Biochemist: The nanobody covers a mostly helical face of bacterial TatB, the preprotein translocase subunit. It reaches a short loop, the helix that follows it and one side of a second helix. Both chains are numbered sequentially, as shown.
Target sequence: MDSSVVDTRGLSCPQPVIKTINEIKKGEKKEITVLVDSDTARENISRALDAQGWKVLDVQPEDSGYKIKIGKK
Starting binder: QVQLVESGGGLVQAGGSLRLSCAASGSISSIDFLGWYRQAPGKERELVAAISTSDGSTYYADSVKGRFTISRDNAKNTVYLQMNSLKPEDTAVYYCAAFSLRIGELYWGQGTQVTVSS

This is the structural model for those sequences.
């Protein structure tokens, strides 16, 4: 598989974006799926991606939050 | 390039209070979150509380809600953690932390010991 899942549900800000950036910095995947349970976590992740050379590919509502696909620009 | 200096740790009886302070200096204009983490012996470092530098929103671990309060002095770039109703399980080294969304870096202080005796 050329992707991974980072589950950040239940974590307080800024932990969701920190975990996402840590997964990006591993440099091992072309695509990451991030699970979040708040609009704030989704916004923070989106704001942090550009400096990492990544972008949002897709956002799907899921239960009480979002499933976010991100990938390299 | 960000310096974080903690103070206020110490020994306190269960049920007591302590106030931690963290002074942030250096390249602080890019910092989006200031906060506190703690690490008890044999455990991983965990988030305790954080405050957004842009809108002042606060975030807490479930284990400290209602007992701990994070606040910030905007003029001095100092963040505080008021710890009330302390329990022995709050015993840990407390670390001030700063996080930048744009840089993607987490900066740490050296830590201050908090010990809560029963």
């Amino acid at each position: 598989m050329d992707s991974s899942v980072v589950d950040t549900r239940g974590l307080s800000c800024p932990q969701p974006v920190i975990k996402t950036i840590n997964e990006i910095k591993k440099g091992e995947k072309k695509e990451i799926t991030v699970l979040v349970d708040s609009d704030t976590a989704r916004e923070n992740i989106s704001r942090a991606l550009d400096a990492q050379g990544w972008k949002v590919l897709d956002v799907q509502p899921e239960d009480s939050g979002y499933k976010i696909k991100i990938g390299k620009k | 390039q960000v310096q974080l200096v903690e103070s206020g740790g110490g020994l306190v009886q269960a049920g007591g209070s302590l106030r931690l302070s963290c002074a942030a200096s250096g390249s602080i204009s890019s910092i989006d979150f200031l906060g506190w983490y703690r690490q008890a012996p044999g455990k991983e470092r965990e988030l305790v509380a954080a405050i957004s530098t842009s809108d002042g929103s606060t975030y807490y671990a479930d284990s400290v809600k209602g007992r701990f309060t994070i606040s910030r002095d905007n003029a001095k770039n100092t963040v505080y953690l008021q710890m009330n109703s302390l329990k022995p399980e709050d015993t840990a080294v407390y670390y001030c932390a700063a996080f930048s969304l744009r840089i993607g870096e987490l900066y740490w202080g050296q830590g201050t010991q908090v010990t809560v005796s029963s």
What holds them together at the outset?

Structural biologist: Binder Tyr37, Leu47, Tyr59 and Tyr60 sit over the target's loop and the start of its first helix, Ser12 to Gln15. CDR1 supplies Asp32, near target Arg47, and Phe33, against Pro14 and Asn44. CDR3 lays Phe99, Leu101 and Leu106 along target Val17, Ile18, Ile21 and Asn44, while Gly104 and Glu105 reach Lys25. All of this, structures and binding effects alike, is computed and would need experiments to confirm it. Each round is compared with the best design so far, the parent.

Biochemist: The first round is D32S, in CDR1. Asp32 forms a salt bridge with target Arg47. What does serine do?

Structural biologist: It is predicted to be neutral, so the parent stays. Ser32 has no lasting contact with the target. Serine carries no charge to pair with Arg47, yet the estimate hardly moves, which suggests that this salt bridge adds little overall.

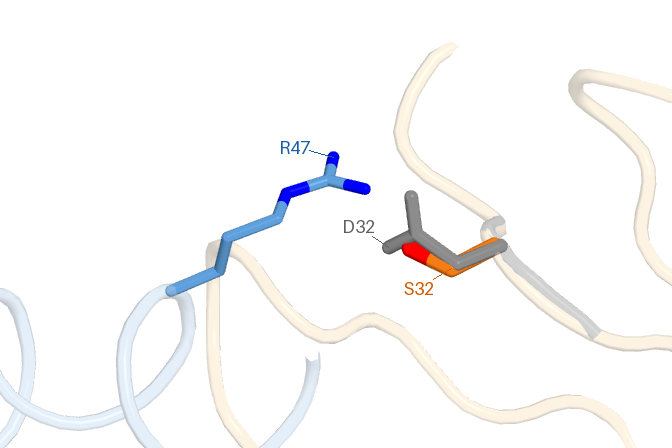
D32S in close-up, with the old side chain gray, the new one orange and the target's Arg47 blue. Each close-up shows one of several predicted models, with close polar atoms joined by dashes; the description keeps to bonds found in a majority of the models.

Biochemist: Next come F33G in CDR1 and F99Y in CDR3, together. Phe33 packs against target Pro14 and Asn44; Phe99 covers Val17, Ile18 and Ile21.

Structural biologist: The pair scores far below the parent, which is kept. The model finds no reliable placement for the altered binder, so there are no new contacts to read. Glycine removes a whole aromatic side chain and tyrosine adds a polar group over greasy residues. Either could hurt, and the round cannot separate them.

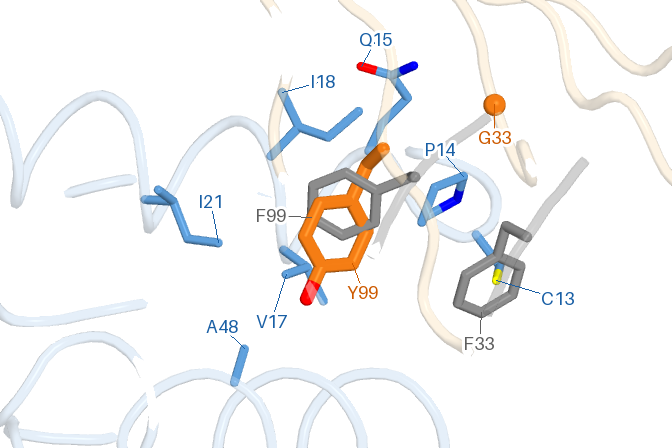
F33G and F99Y in close-up, with target residues including Pro14, Val17, Ile18 and Ile21.

Biochemist: Then a triple: A50F in CDR2, with L101P and E105D in CDR3. Ala50 only grazes target Cys13 and Pro14, Leu101 packs on Val17 and Asn44, and Glu105 pairs with Lys25.

Structural biologist: Strongly deleterious, by the prediction, and the parent is unchanged. Again the binding arrangement is uncertain. Proline stiffens the backbone, phenylalanine is much bulkier than alanine, and aspartate is shorter than glutamate. Any of these might be responsible, alone or combined.

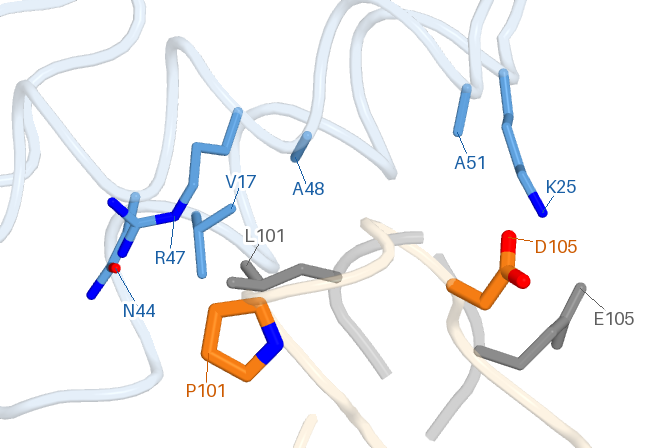
L101P and E105D in close-up, with target residues including Val17, Lys25 and Asn44.

Biochemist: F33Y is tried alone. Phe33 still packs on target Pro14 and Asn44. What does the tyrosine do?

Structural biologist: This one scores above the parent and becomes the new parent. Tyr33 keeps both of those contacts, adds packing on Cys13 and gains a hydrogen bond to Asn44. The likely reason is that tyrosine keeps the aromatic ring while its hydroxyl offers polar Asn44 a partner.

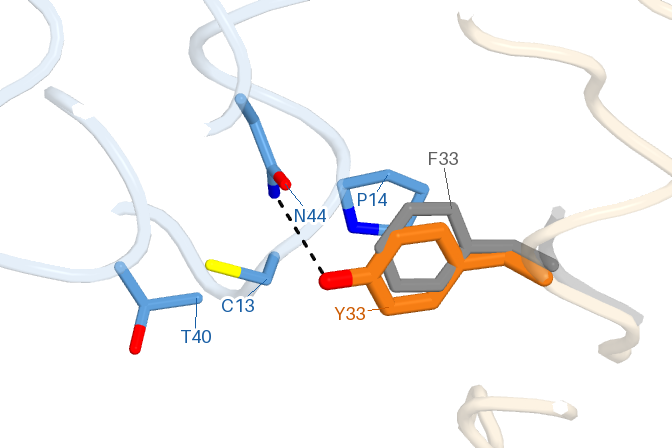
F33Y in close-up, with the target's Cys13, Pro14, Thr40 and Asn44.

Biochemist: I103L follows, in CDR3. Ile103 sits at the edge of the interface, with only slight contact to target Gln52.

Structural biologist: No real change is predicted, and the parent carries on. Leu103 has the same marginal contact with Gln52. Swapping one greasy side chain for another of equal size at the rim probably gives the target little to notice.

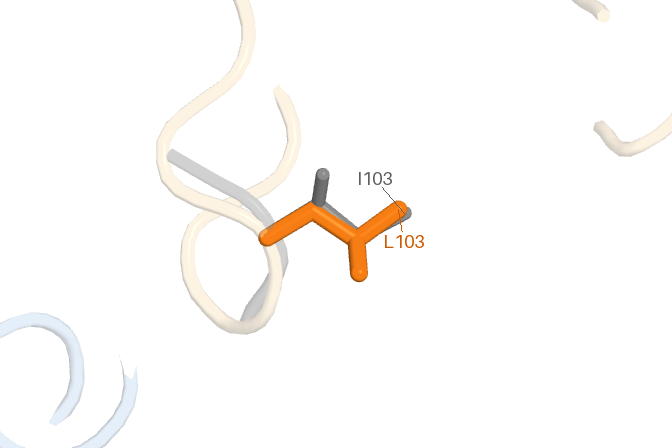
I103L in close-up, where no target residue is close enough to be drawn.

Biochemist: Now D32E and L106F together. Asp32 has its salt bridge with target Arg47, and Leu106 packs on Ile18.

Structural biologist: Far below the parent, so neither substitution is carried forward. The predicted pose is unreliable. Glutamate keeps the negative charge but is longer, and phenylalanine is larger than leucine. Poor fit at Ile18 is one possible cause, but the pair does not show which change matters.

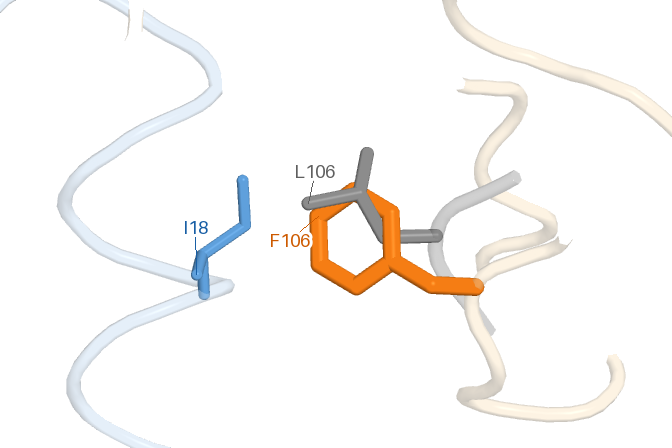
L106F in close-up, with the target's Ile18.

Biochemist: Another pair is D32W with G104M. Asp32 is as before; Gly104, in CDR3, makes a backbone hydrogen bond to target Lys25.

Structural biologist: The prediction is heavily deleterious, and the parent remains. No trustworthy interface emerges. Both new side chains are far larger than the old ones, so crowding is plausible, though the blame cannot be assigned to one of them.

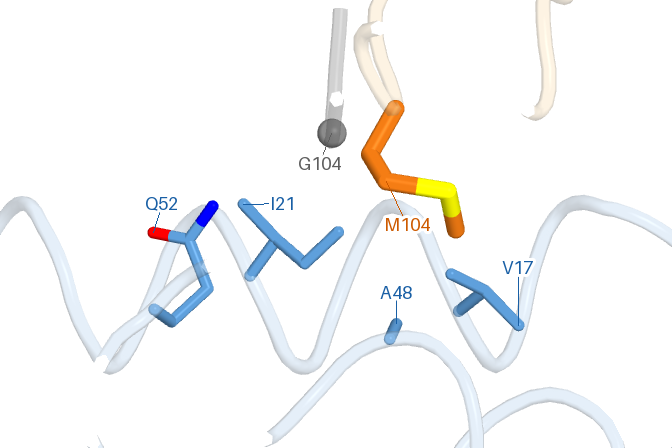
G104M in close-up, with the target's Val17, Ile21, Ala48 and Gln52.

Biochemist: L101W comes by itself. Leu101 packs on target Val17 and Asn44, in the middle of the CDR3 contact.

Structural biologist: It falls far below the parent, which is retained. The model no longer places the binder with confidence. With just one substitution, the drop belongs to tryptophan at 101. Its bulky ring system probably does not fit where leucine does.

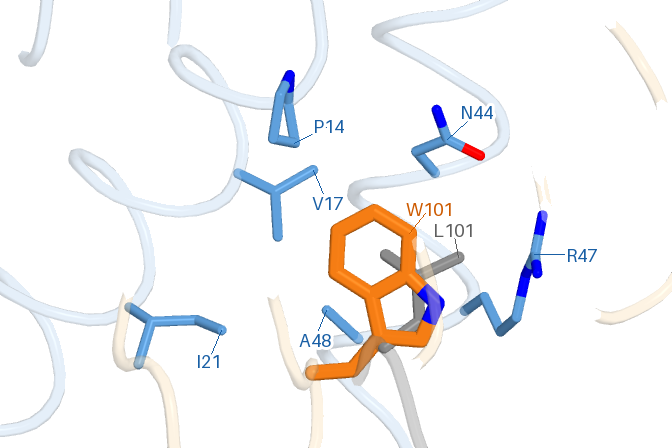
L101W in close-up, with target residues including Val17, Asn44 and Arg47.

Biochemist: What about G104A, the smallest possible step up from glycine? The backbone of Gly104 bonds to target Lys25.

Structural biologist: Neutral, so the parent keeps glycine. The hydrogen bond to Lys25 survives, and Ala104 also packs on Ile21. Leu101 gains contact with Arg47, while Phe99 loses its contact with Ile21. Those gains and losses may roughly cancel.

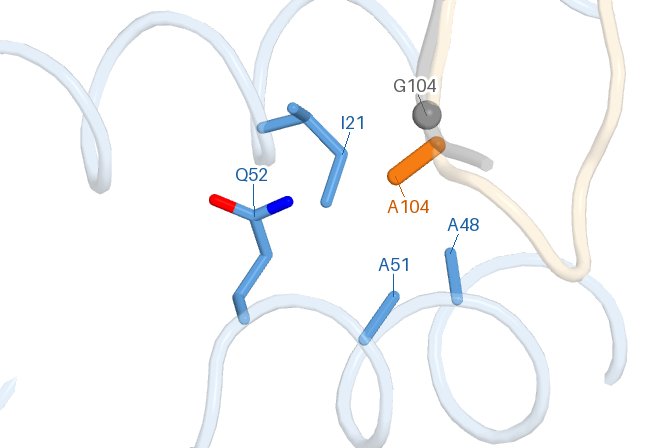
G104A in close-up, with the target's Ile21, Ala48, Ala51 and Gln52.

Biochemist: Back to Leu101, on target Val17 and Asn44, this time with L101Y.

Structural biologist: That is predicted to be deleterious by a wide margin, and leucine stays in the parent. The pose is lost here too. Like tryptophan, tyrosine brings a large, flat ring in place of a compact greasy side chain, which again points to a problem of fit.

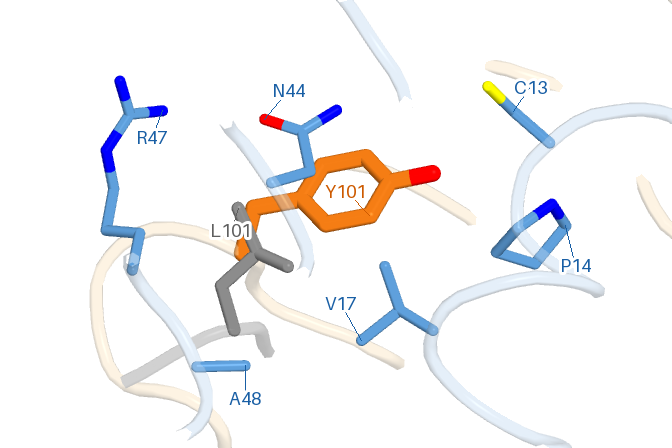
L101Y in close-up, with target residues including Val17, Asn44 and Arg47.

Biochemist: Y59M is in CDR2. Tyr59 packs on target Cys13.

Structural biologist: Far below the parent, which does not change. Met59 shifts to Ser12. Nearby, Tyr37 loses its packing and hydrogen bond to Gln15, and the backbone of Tyr60 loses its bond to Ser12. Methionine is greasy but has no aromatic ring, and that ring may help hold this patch together.

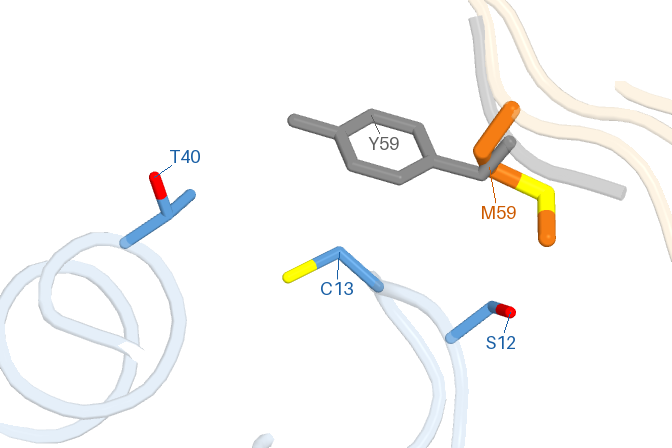
Y59M in close-up, with the target's Ser12, Cys13 and Thr40.

Biochemist: A triple next: S52D and S57K in CDR2, plus G104A again. Neither serine has a lasting contact with the target, and Gly104 has its backbone bond to Lys25.

Structural biologist: The combination scores above the parent and replaces it. Asp52 and Lys57 still touch nothing steadily. Ala104 behaves as it did alone: it packs on Ile21 and keeps the Lys25 bond, Leu101 reaches Arg47, and Phe99 lets go of Ile21. Since G104A was neutral by itself against this same parent, the gain seems to need one or both CDR2 changes. The contacts do not explain how.

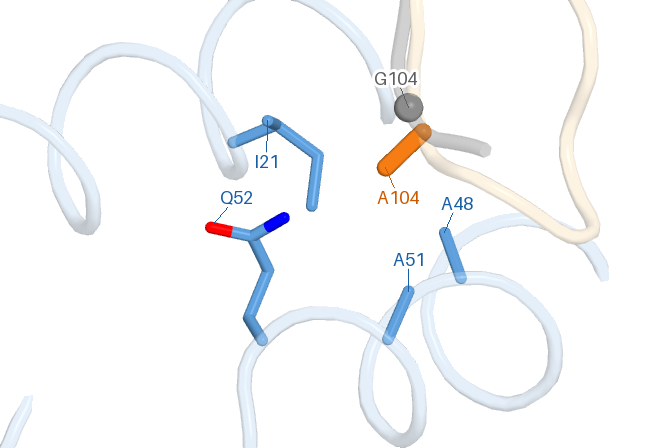
G104A in close-up, with the target's Ile21, Ala48, Ala51 and Gln52.

Biochemist: From that parent, A104M and L106F are made together. Ala104 packs on target Ile21 and bonds to Lys25; Leu106 packs on Ile18.

Structural biologist: A steep predicted loss, so both are dropped. No dependable pose remains. Both replacements are bulkier, and overfilling this part of the interface is a reasonable guess, but the two effects stay entangled.

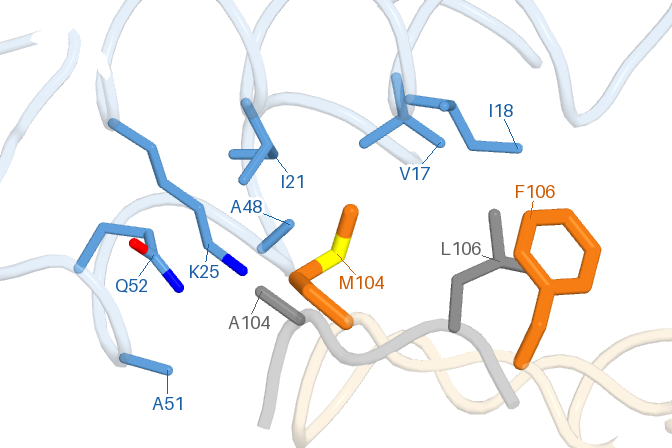
A104M and L106F in close-up, with target residues including Ile18, Ile21 and Lys25.

Biochemist: Tyr59 returns with Y59T. In the parent it packs on target Cys13.

Structural biologist: It scores below the parent, though the drop is less severe than in the worst rounds, and tyrosine is kept. Thr59 packs on Ser12 and its side chain bonds to the backbone of Cys13. Even so, Tyr33 loses its packing on Asn44, Leu47 its packing on Ser12, and Tyr60 its backbone bond to Ser12. One new hydrogen bond apparently does not make up for the missing aromatic bulk.

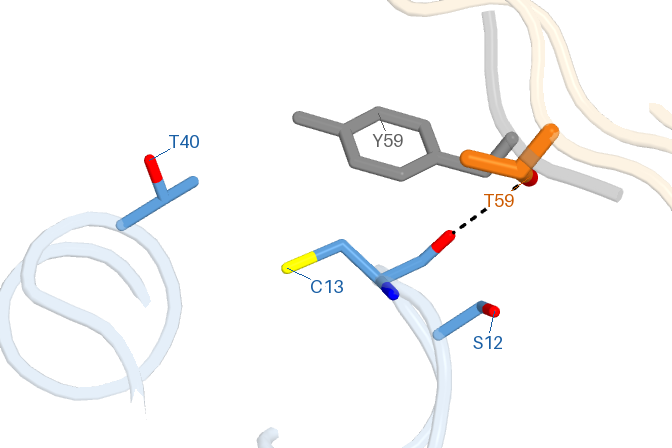
Y59T in close-up, with the target's Ser12, Cys13 and Thr40.

Biochemist: L101A and A104V are paired. Leu101 now covers target Val17, Asn44 and Arg47, and Ala104 has Ile21 and Lys25.

Structural biologist: Far below the parent, which stands. The model cannot settle the interface. Alanine gives up much of leucine's greasy surface, while valine adds bulk at 104. Either might be enough, and the pair leaves that open.

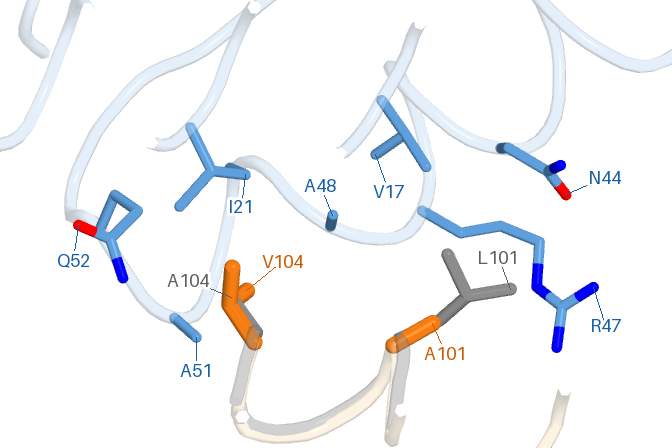
L101A and A104V laid onto the earlier design's pose, with target residues including Val17, Ile21, Asn44 and Arg47.

Biochemist: Last, F99L with I103K, both in CDR3. Phe99 packs on target Val17 and Ile18; Ile103 lightly touches Ala51 and Gln52.

Structural biologist: Together they are predicted to be beneficial, and they enter the parent. Leu99 keeps Ile18 and trades Val17 for Pro14. Lys103 makes only slight contact with Ala51. Leucine is still greasy enough for this surface, and lysine may suit a rim position open to water, but the contacts do not show which substitution brings the gain.

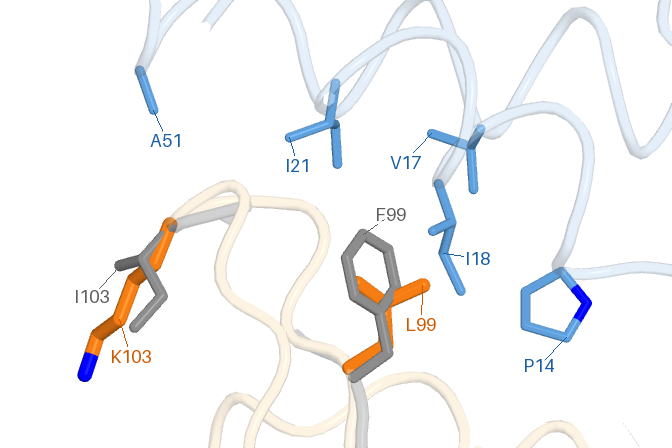
F99L and I103K in close-up, with target residues including Pro14, Val17 and Ile18.

Biochemist: So which design comes out best?

Structural biologist: The one from that last round. It carries F33Y, S52D, S57K, F99L, I103K and G104A, and is predicted to bind far better than the start.
Final binder: QVQLVESGGGLVQAGGSLRLSCAASGSISSIDYLGWYRQAPGKERELVAAIDTSDGKTYYADSVKGRFTISRDNAKNTVYLQMNSLKPEDTAVYYCAALSLRKAELYWGQGTQVTVSS

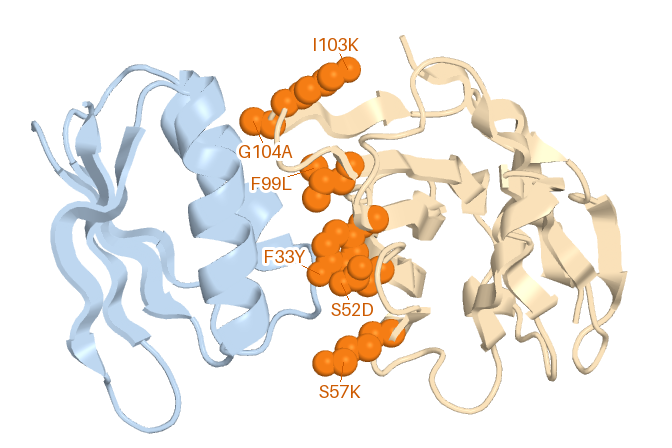
The whole final complex, with the target pale blue, the binder pale orange and the side chains that differ from the start as orange spheres.

Biochemist: What does this target want from a binder?

Structural biologist: The predictions favor aromatic side chains over the loop: tyrosine at 33, which also bonds to Asn44, and tyrosine at 59, where methionine and threonine both lose ground. Tyr37, Leu47 and Tyr60 complete that patch, but were never varied. Along the helices, position 101 favors leucine; tryptophan and tyrosine each fail alone, while proline and alanine fail only in company. Greasy residues also suit 99 and 106, though no round isolates either position.

Biochemist: And what should be avoided?

Structural biologist: Large side chains at 101, and probably at 104, where alanine is tolerated but methionine and valine appear only in failing combinations. Charge needs more caution. Losing the Asp32 salt bridge costs little in the one clean test, and Glu105's bridge to Lys25 is absent from the final contacts. Asp52, Lys57 and Lys103 all arrive in winning combinations, so they merit testing one at a time.